Mutations in a nanobody designed against an EsaB/YukD family protein

The target is an EsaB/YukD family protein from unclassified Bacillota.

Target sequence: MKACQNVIVTLTIGDEQLDVELPAFLPVAEVNARVLEMLRALYPQVYGSCTAIRLYDQGAPIAESRTLASCGIWDGASLQGRAVLE

Starting nanobody, numbered sequentially along the chain: QVQLVESGGGLVQPGGSLRLSCAASGSILSIRLNGWYRQAPGKQRELVAHINNFGDTYYADSVKGRFTISRDNAKNTVYLQMNSLKPEDTAVYYCNEYQFPVTGGIILLGDATTSWGQGTQVTVSS

Predicted starting complex, target first:
């Protein structure tokens, strides 16, 4: 059931914009973990020490226990990612 | 599905060197992050080093200047050169690989995968 279970969004993190396909029906906590590992893969000098990423929709954090689908996030959405500082 | 096989662990005296190898089979075209992690008894697994498929690296502070991660793309193998070994480096070392498929400029996190090796023991003792 792969094709109907993903959403394509533009993810903005710092000065970077990335087009990504995200699993719409997994907990956002899992989505955030995959975004972190993707950022470590792309920019290990910047994100190698980073332990968490949080996604935001229109300035509001997306609750990690929900899914993107339950939040009404569809293809073409613009999301923001931020490193979570300790 | 990528399978990872570690080798090169063993017993070495303090100040010695070892070179770990992580051979991959079944790689696909993707954005990749390869890493070495280690776990000592009673401790959490910790990141040692990362390398992406562009050659960019990251090192934990505890190993900077002593360990070097590298990749041989022709052999599809990642290496960890460990110099100036200390007893504190004693652990089981695991390699891993994250893969993120890319199609039409879109990174497919719905299809991302990770693979872990079985681990190789490194013991630094007199």
């Amino acid at each position: 059931m792969k094709a109907c279970q993903n959403v394509i969004v533009t993810l903005t993190i710092g000065d970077e914009q990335l087009d990504v396909e995200l699993p719409a029906f997994l907990p956002v906590a899992e989505v955030n973990a995959r975004v972190l590992e993707m950022l470590r893969a792309l920019y290990p000098q910047v994100y190698g020490s980073c332990t968490a990423i949080r996604l935001y929709d229109q300035g509001a954090p997306i609750a990690e226990s929900r899914t993107l689908a339950s939040c009404g996030i569809w293809d073409g959405a613009s999301l923001q990612g931020r490193a979570v500082l300790e | 599905q990528v399978q990872l096989v570690e080798s090169g662990g063993g017993l070495v005296q303090p100040g010695g060197s070892l070179r770990l190898s992580c051979a991959a089979s079944g790689s696909i075209l993707s954005i990749r992050l390869n890493g070495w992690y280690r776990q000592a008894p009673g401790k959490q697994r910790e990141l040692v080093a990362h390398i992406n498929n562009f050659g960019d690296t990251y090192y934990a502070d505890s190993v900077k200047g002593r360990f070097t991660i590298s990749r041989d793309n022709a052999k599809n193998t990642v290496y960890l050169q460990m110099n100036s070994l200390k007893p504190e480096d004693t652990a089981v070392y695991y390699c891993n690989e994250y893969q993120f498929p890319v199609t039409g400029g879109i990174i497919l996190l719905g299809d991302a995968t990770t693979s872990w090796g079985q681990g190789t023991q490194v013991t630094v003792s007199s």

All structures and effects on binding described here are computed, not measured.

The first trial, Y58L in the binder's CDR2, lowers predicted affinity. Tyrosine lies against target P44, G48 and S49, whereas leucine reaches only G48, and binder N52 also loses touch with P44. A flat ring probably covers this patch of small residues better than a branched side chain does.

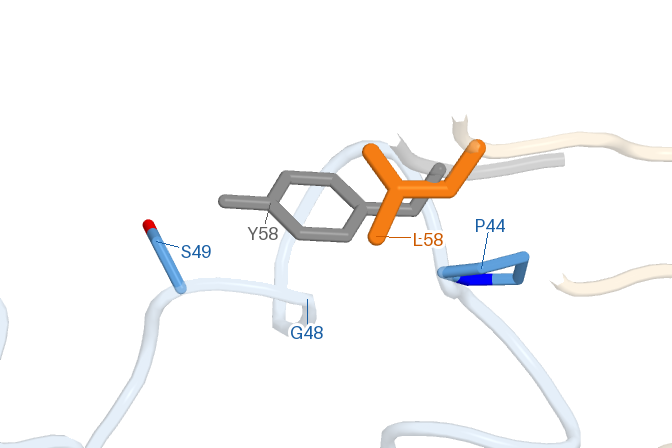
Y58L beside target P44, G48 and S49, with the old side chain gray, the new one orange and target residues blue. The close-ups each come from a single predicted structure, whose polar contacts are dashed; some don't hold up in repeat predictions, and the text doesn't count them.

Y58V is also predicted to bind worse than the starting design. Valine keeps target P44 but gives up G48 and S49. Each aliphatic replacement thus preserves a different part of the tyrosine's footprint, and neither seems long enough to span it.

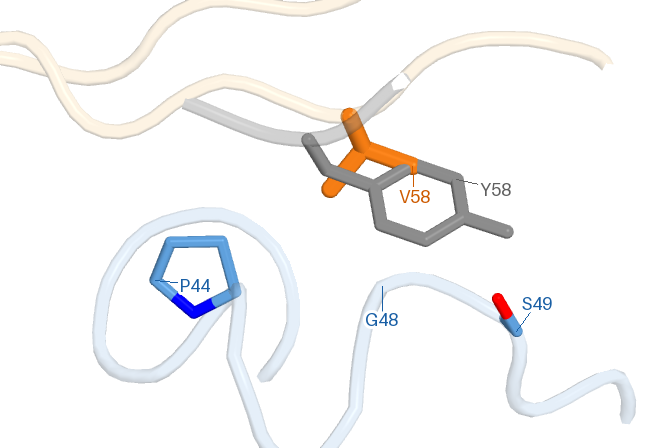
Y58V with target P44, G48 and S49.

With L109Y in CDR3, computed binding goes down sharply. The leucine nestles among target V20, L22, R34, V35 and M38, while its backbone forms hydrogen bonds with R34 and the backbone of E21. The variant cannot be placed reliably on the target, so its contacts are unknown, but this largely hydrophobic site may have no room for a bulky ring with a polar tip.

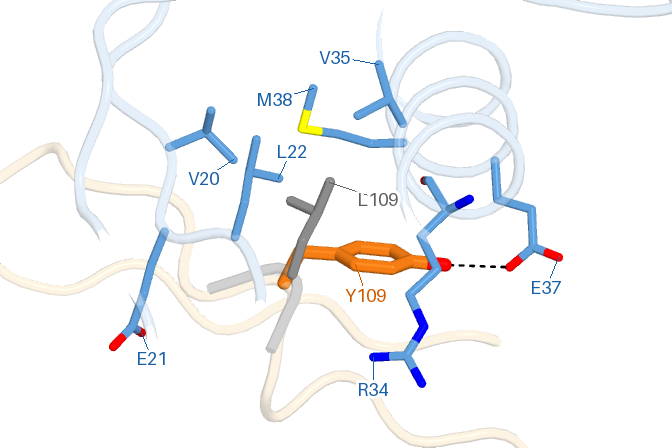
L109Y among target V20, E21, L22, R34, V35, E37 and M38.

A112R, also in CDR3, raises predicted affinity over the starting design. Alanine only grazes target R34, but arginine lies along it and forms salt bridges with target E30 and E37. Pairing with these helical glutamates apparently outweighs the repulsion from R34. This variant becomes the best design so far.

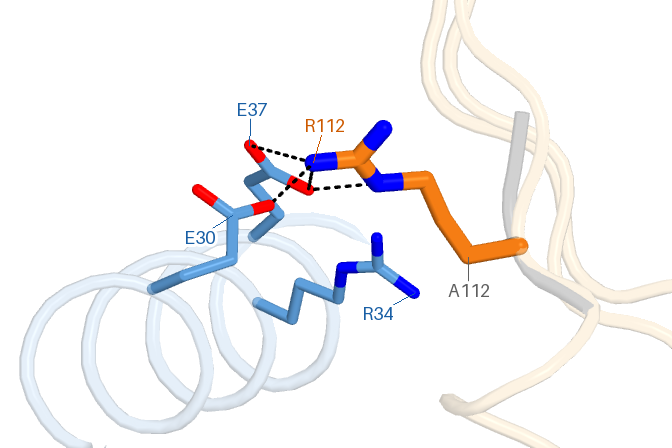
A112R with target E30, R34 and E37.

On that background, the CDR3 mutation F100L is far inferior by the score. Phenylalanine rests on E37, M38 and A41 of the target helix, and the leucine variant yields no trustworthy model of the complex. Since both residues are hydrophobic, the size or flatness of the ring is probably what matters.

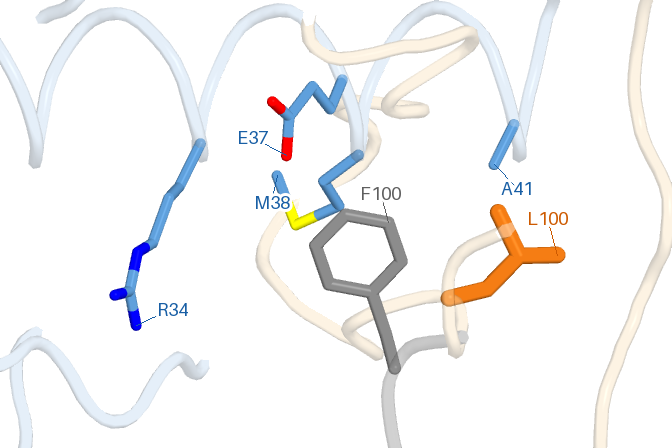
F100L laid onto the earlier design's pose, with target R34, E37, M38 and A41.

I106R in CDR3 is predicted to bind better. Isoleucine contacts the target strand residues I8, D19, V20 and E21. Arginine keeps I8 and D19, leaves V20 and makes a salt bridge with E21, so it seems better suited to this acidic surface. Binder D111 no longer sits near the like charge of E21, which may also help, although binder G110 loses its backbone hydrogen bond to E21 and binder H50 loses a contact with target R40. The best design so far now carries I106R + A112R.

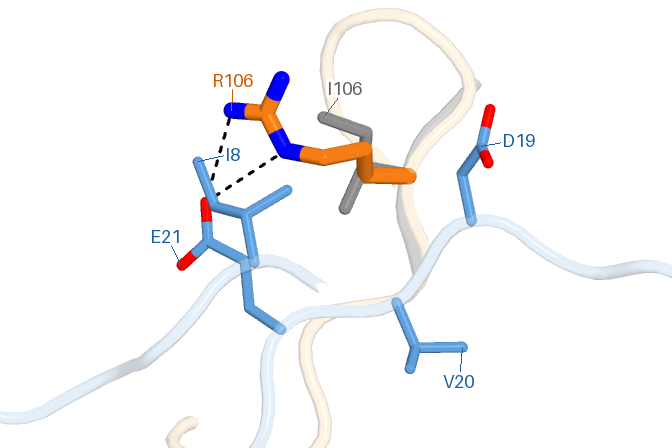
I106R with target I8, D19, V20 and E21.

Y58L is next tried in this double mutant, and predicted affinity is much lower. Leucine again holds target G48 while losing P44 and S49. A new hydrogen bond from the backbone of binder T57 to target Q45 evidently does not compensate.

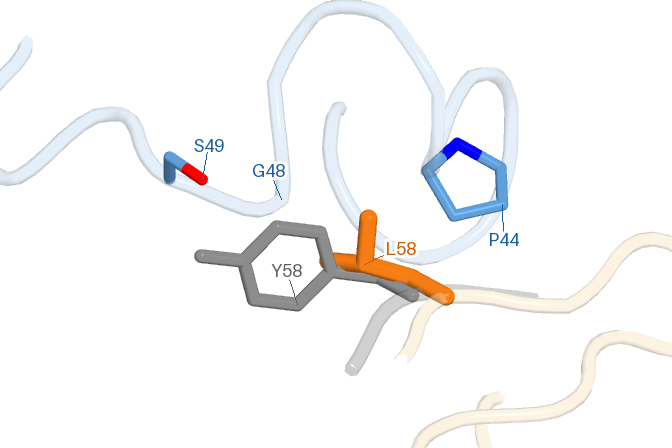
Y58L in the I106R + A112R design, with target P44, G48 and S49.

D56Y in CDR2 leaves computed binding about the same. Aspartate touches target P44, and tyrosine extends the contact to Q45. The added surface brings no clear gain, and the mutation is not kept.

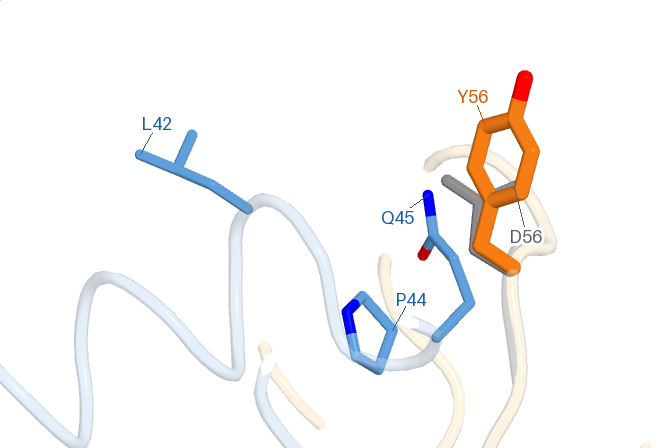
D56Y with target L42, P44 and Q45.

The CDR1 mutation I31A is predicted to bind far worse. In the best design so far, isoleucine sits against target A41 and L42, whereas alanine makes no lasting contact. In CDR3, R106 gains contact with target V20 and L109 loses it. The likeliest cause of the drop is that a methyl group cannot reach the hydrophobic patch on the helix.

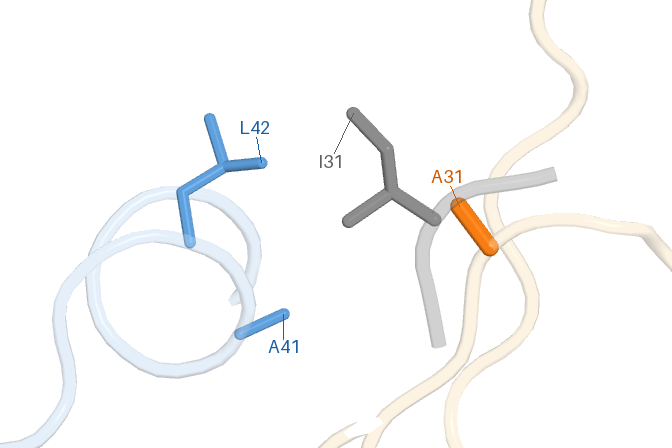
I31A with target A41 and L42.

With I31N, predicted affinity is lower than in the best design so far. Asparagine is closer to isoleucine in size, yet it too fails to hold target A41 and L42, which suggests that the position needs nonpolar character as well as reach. Elsewhere in the binder, R106 shifts its salt bridge from target E21 to D19 and meets V20, G110 regains its backbone bond to E21, and N52 parts from target P44. I31 stays.

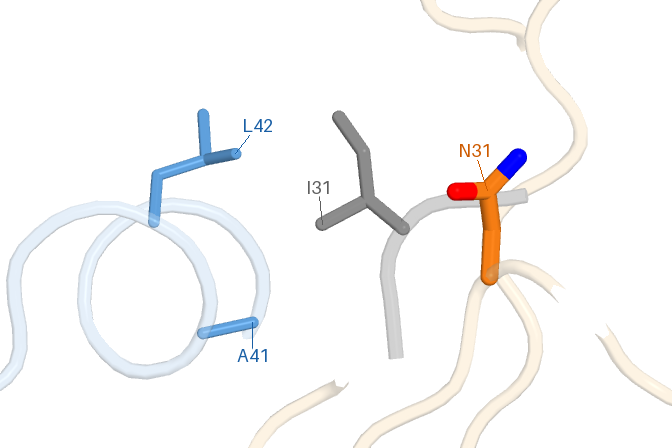
I31N with target A41 and L42.

T57G in CDR2 sends computed binding steeply down. Both residues only brush target P44 and Q45, so direct contacts do not explain the result. However, binder I31 and F100 lose target A41, and binder N52 loses P44. Glycine may loosen the backbone that positions nearby interface residues.

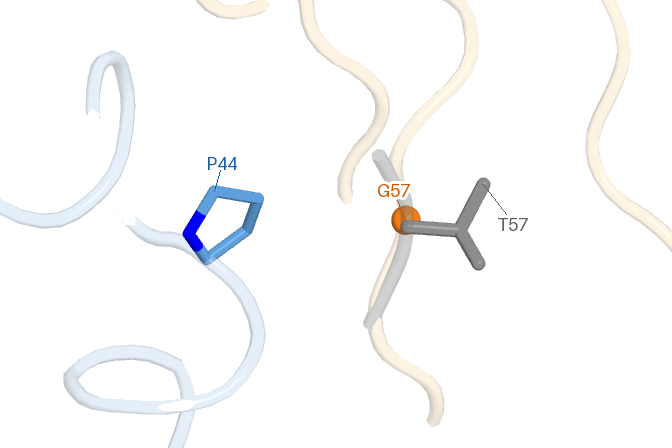
T57G with target P44.

H50S in CDR2 is about equal by the score and is not carried forward. Histidine makes only a glancing contact with target R40, and serine an equally faint one with P44, so little appears to be lost or gained.

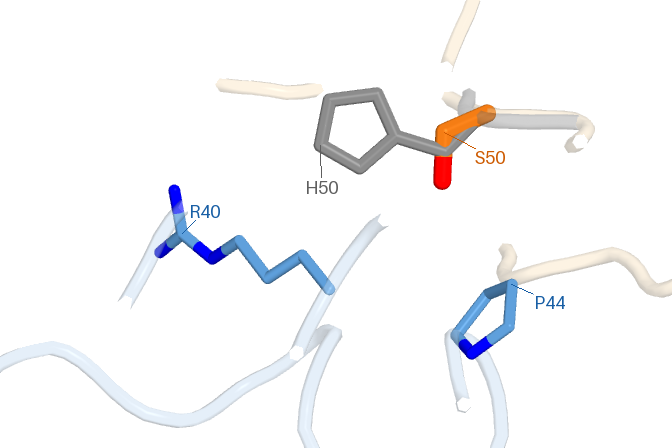
H50S with target R40 and P44.

Predicted affinity is essentially unchanged by G110A in CDR3. Glycine skims target N6, E21, P23 and R34. Alanine settles against N6 and P23, and its backbone forms hydrogen bonds with R34 and the backbone of E21. The contacts do not reveal why this closer fit brings no benefit, and G110 is retained.

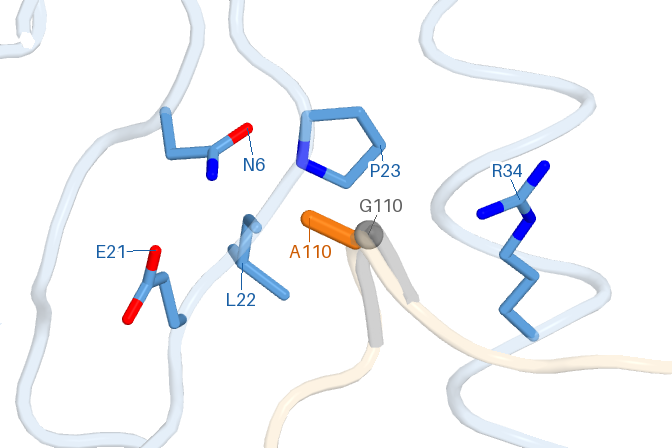
G110A with target N6, E21, L22, P23 and R34.

D56M is predicted to bind about as well as the best design so far and is set aside. Methionine meets target P44 just as aspartate does. With acidic, aromatic and flexible nonpolar residues faring alike, this position seems largely indifferent to side-chain chemistry.

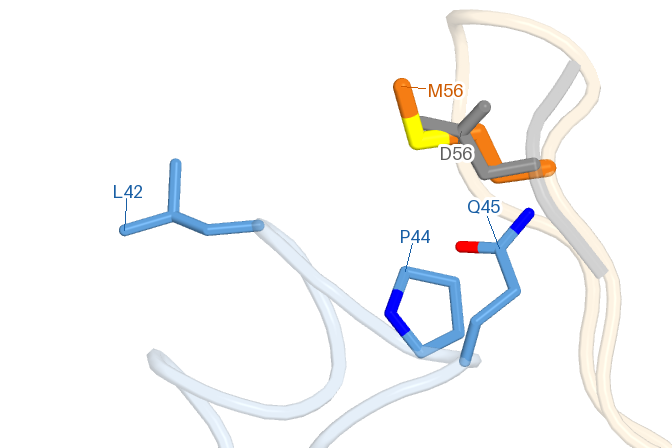
D56M with target L42, P44 and Q45.

With H50I, computed binding goes up. Where histidine scarcely reaches target R40, isoleucine presses against both R40 and P44, although binder F100 loses its contact with target A41. A branched hydrophobic residue plausibly fits the proline ring and the aliphatic stem of the arginine in a way that neither histidine nor serine does. H50I joins the best design so far.

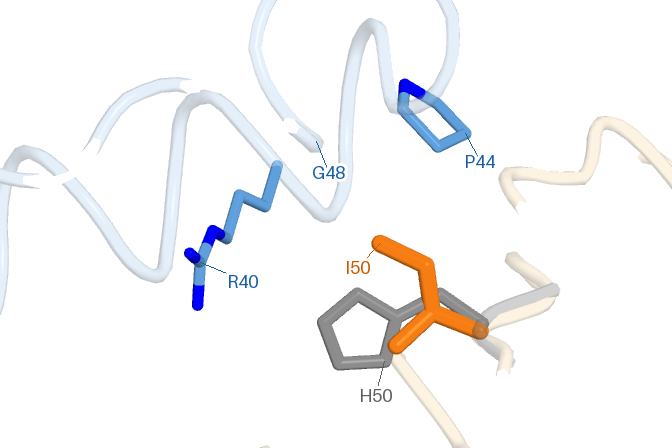
H50I with target R40, P44 and G48.

R32V in CDR1 makes no appreciable difference to predicted affinity and is not adopted. Arginine and valine each have only marginal contact with target A41, consistent with a side chain that contributes little to the interface.

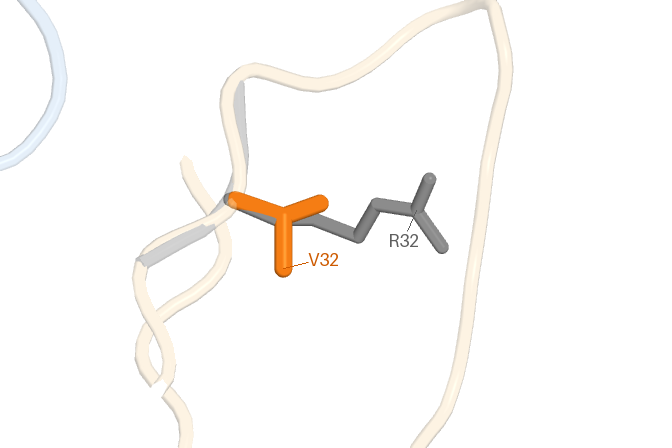
R32V, with no target residue close enough to be drawn.

The best design overall carries H50I + I106R + A112R. It is predicted to bind far better than the starting nanobody, and its interface is modelled with confidence.

Final sequence: QVQLVESGGGLVQPGGSLRLSCAASGSILSIRLNGWYRQAPGKQRELVAIINNFGDTYYADSVKGRFTISRDNAKNTVYLQMNSLKPEDTAVYYCNEYQFPVTGGRILLGDRTTSWGQGTQVTVSS

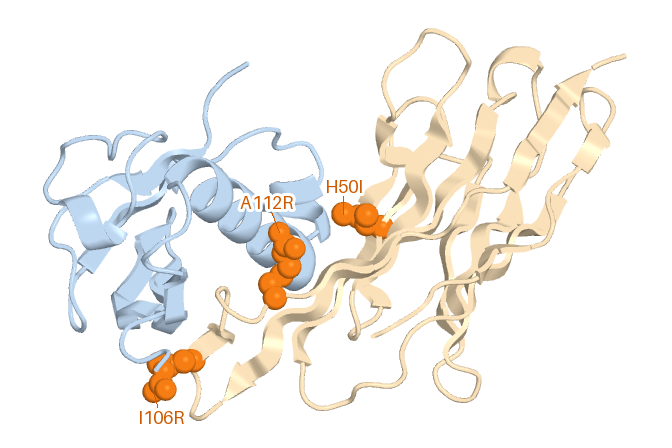
The final complex, with the target pale blue, the binder pale orange and the side chains that differ from the start as orange spheres.

The predictions favor a binder whose CDR3 pairs with the target strand, through backbone hydrogen bonds from I107 to target D19 and E21 and from L109 to E21, while hydrophobic side chains cover the neighbouring helical surface. They prefer leucine at binder position 109, between strand and helix, an aromatic ring at 100 over target E37 and M38, and tyrosine at 58 across target P44, G48 and S49. Isoleucine is favored at 31, against target A41 and L42, and at 50, against target R40 and P44. Around this core, arginines at 106 and 112 raise predicted affinity, probably by pairing with target E21 and with E30 and E37, respectively.

The same predictions argue against trading the rings at 58 and 100 for smaller aliphatic residues, enlarging 109 to tyrosine, placing a small or polar residue at 31, or introducing glycine at 57. Binder positions 32, 56 and 110 tolerate the replacements tried but gain nothing from them, even where contacts are added. Computed binding improves where a nonpolar side chain fits a poorly covered patch or a positive charge reaches the target's glutamates.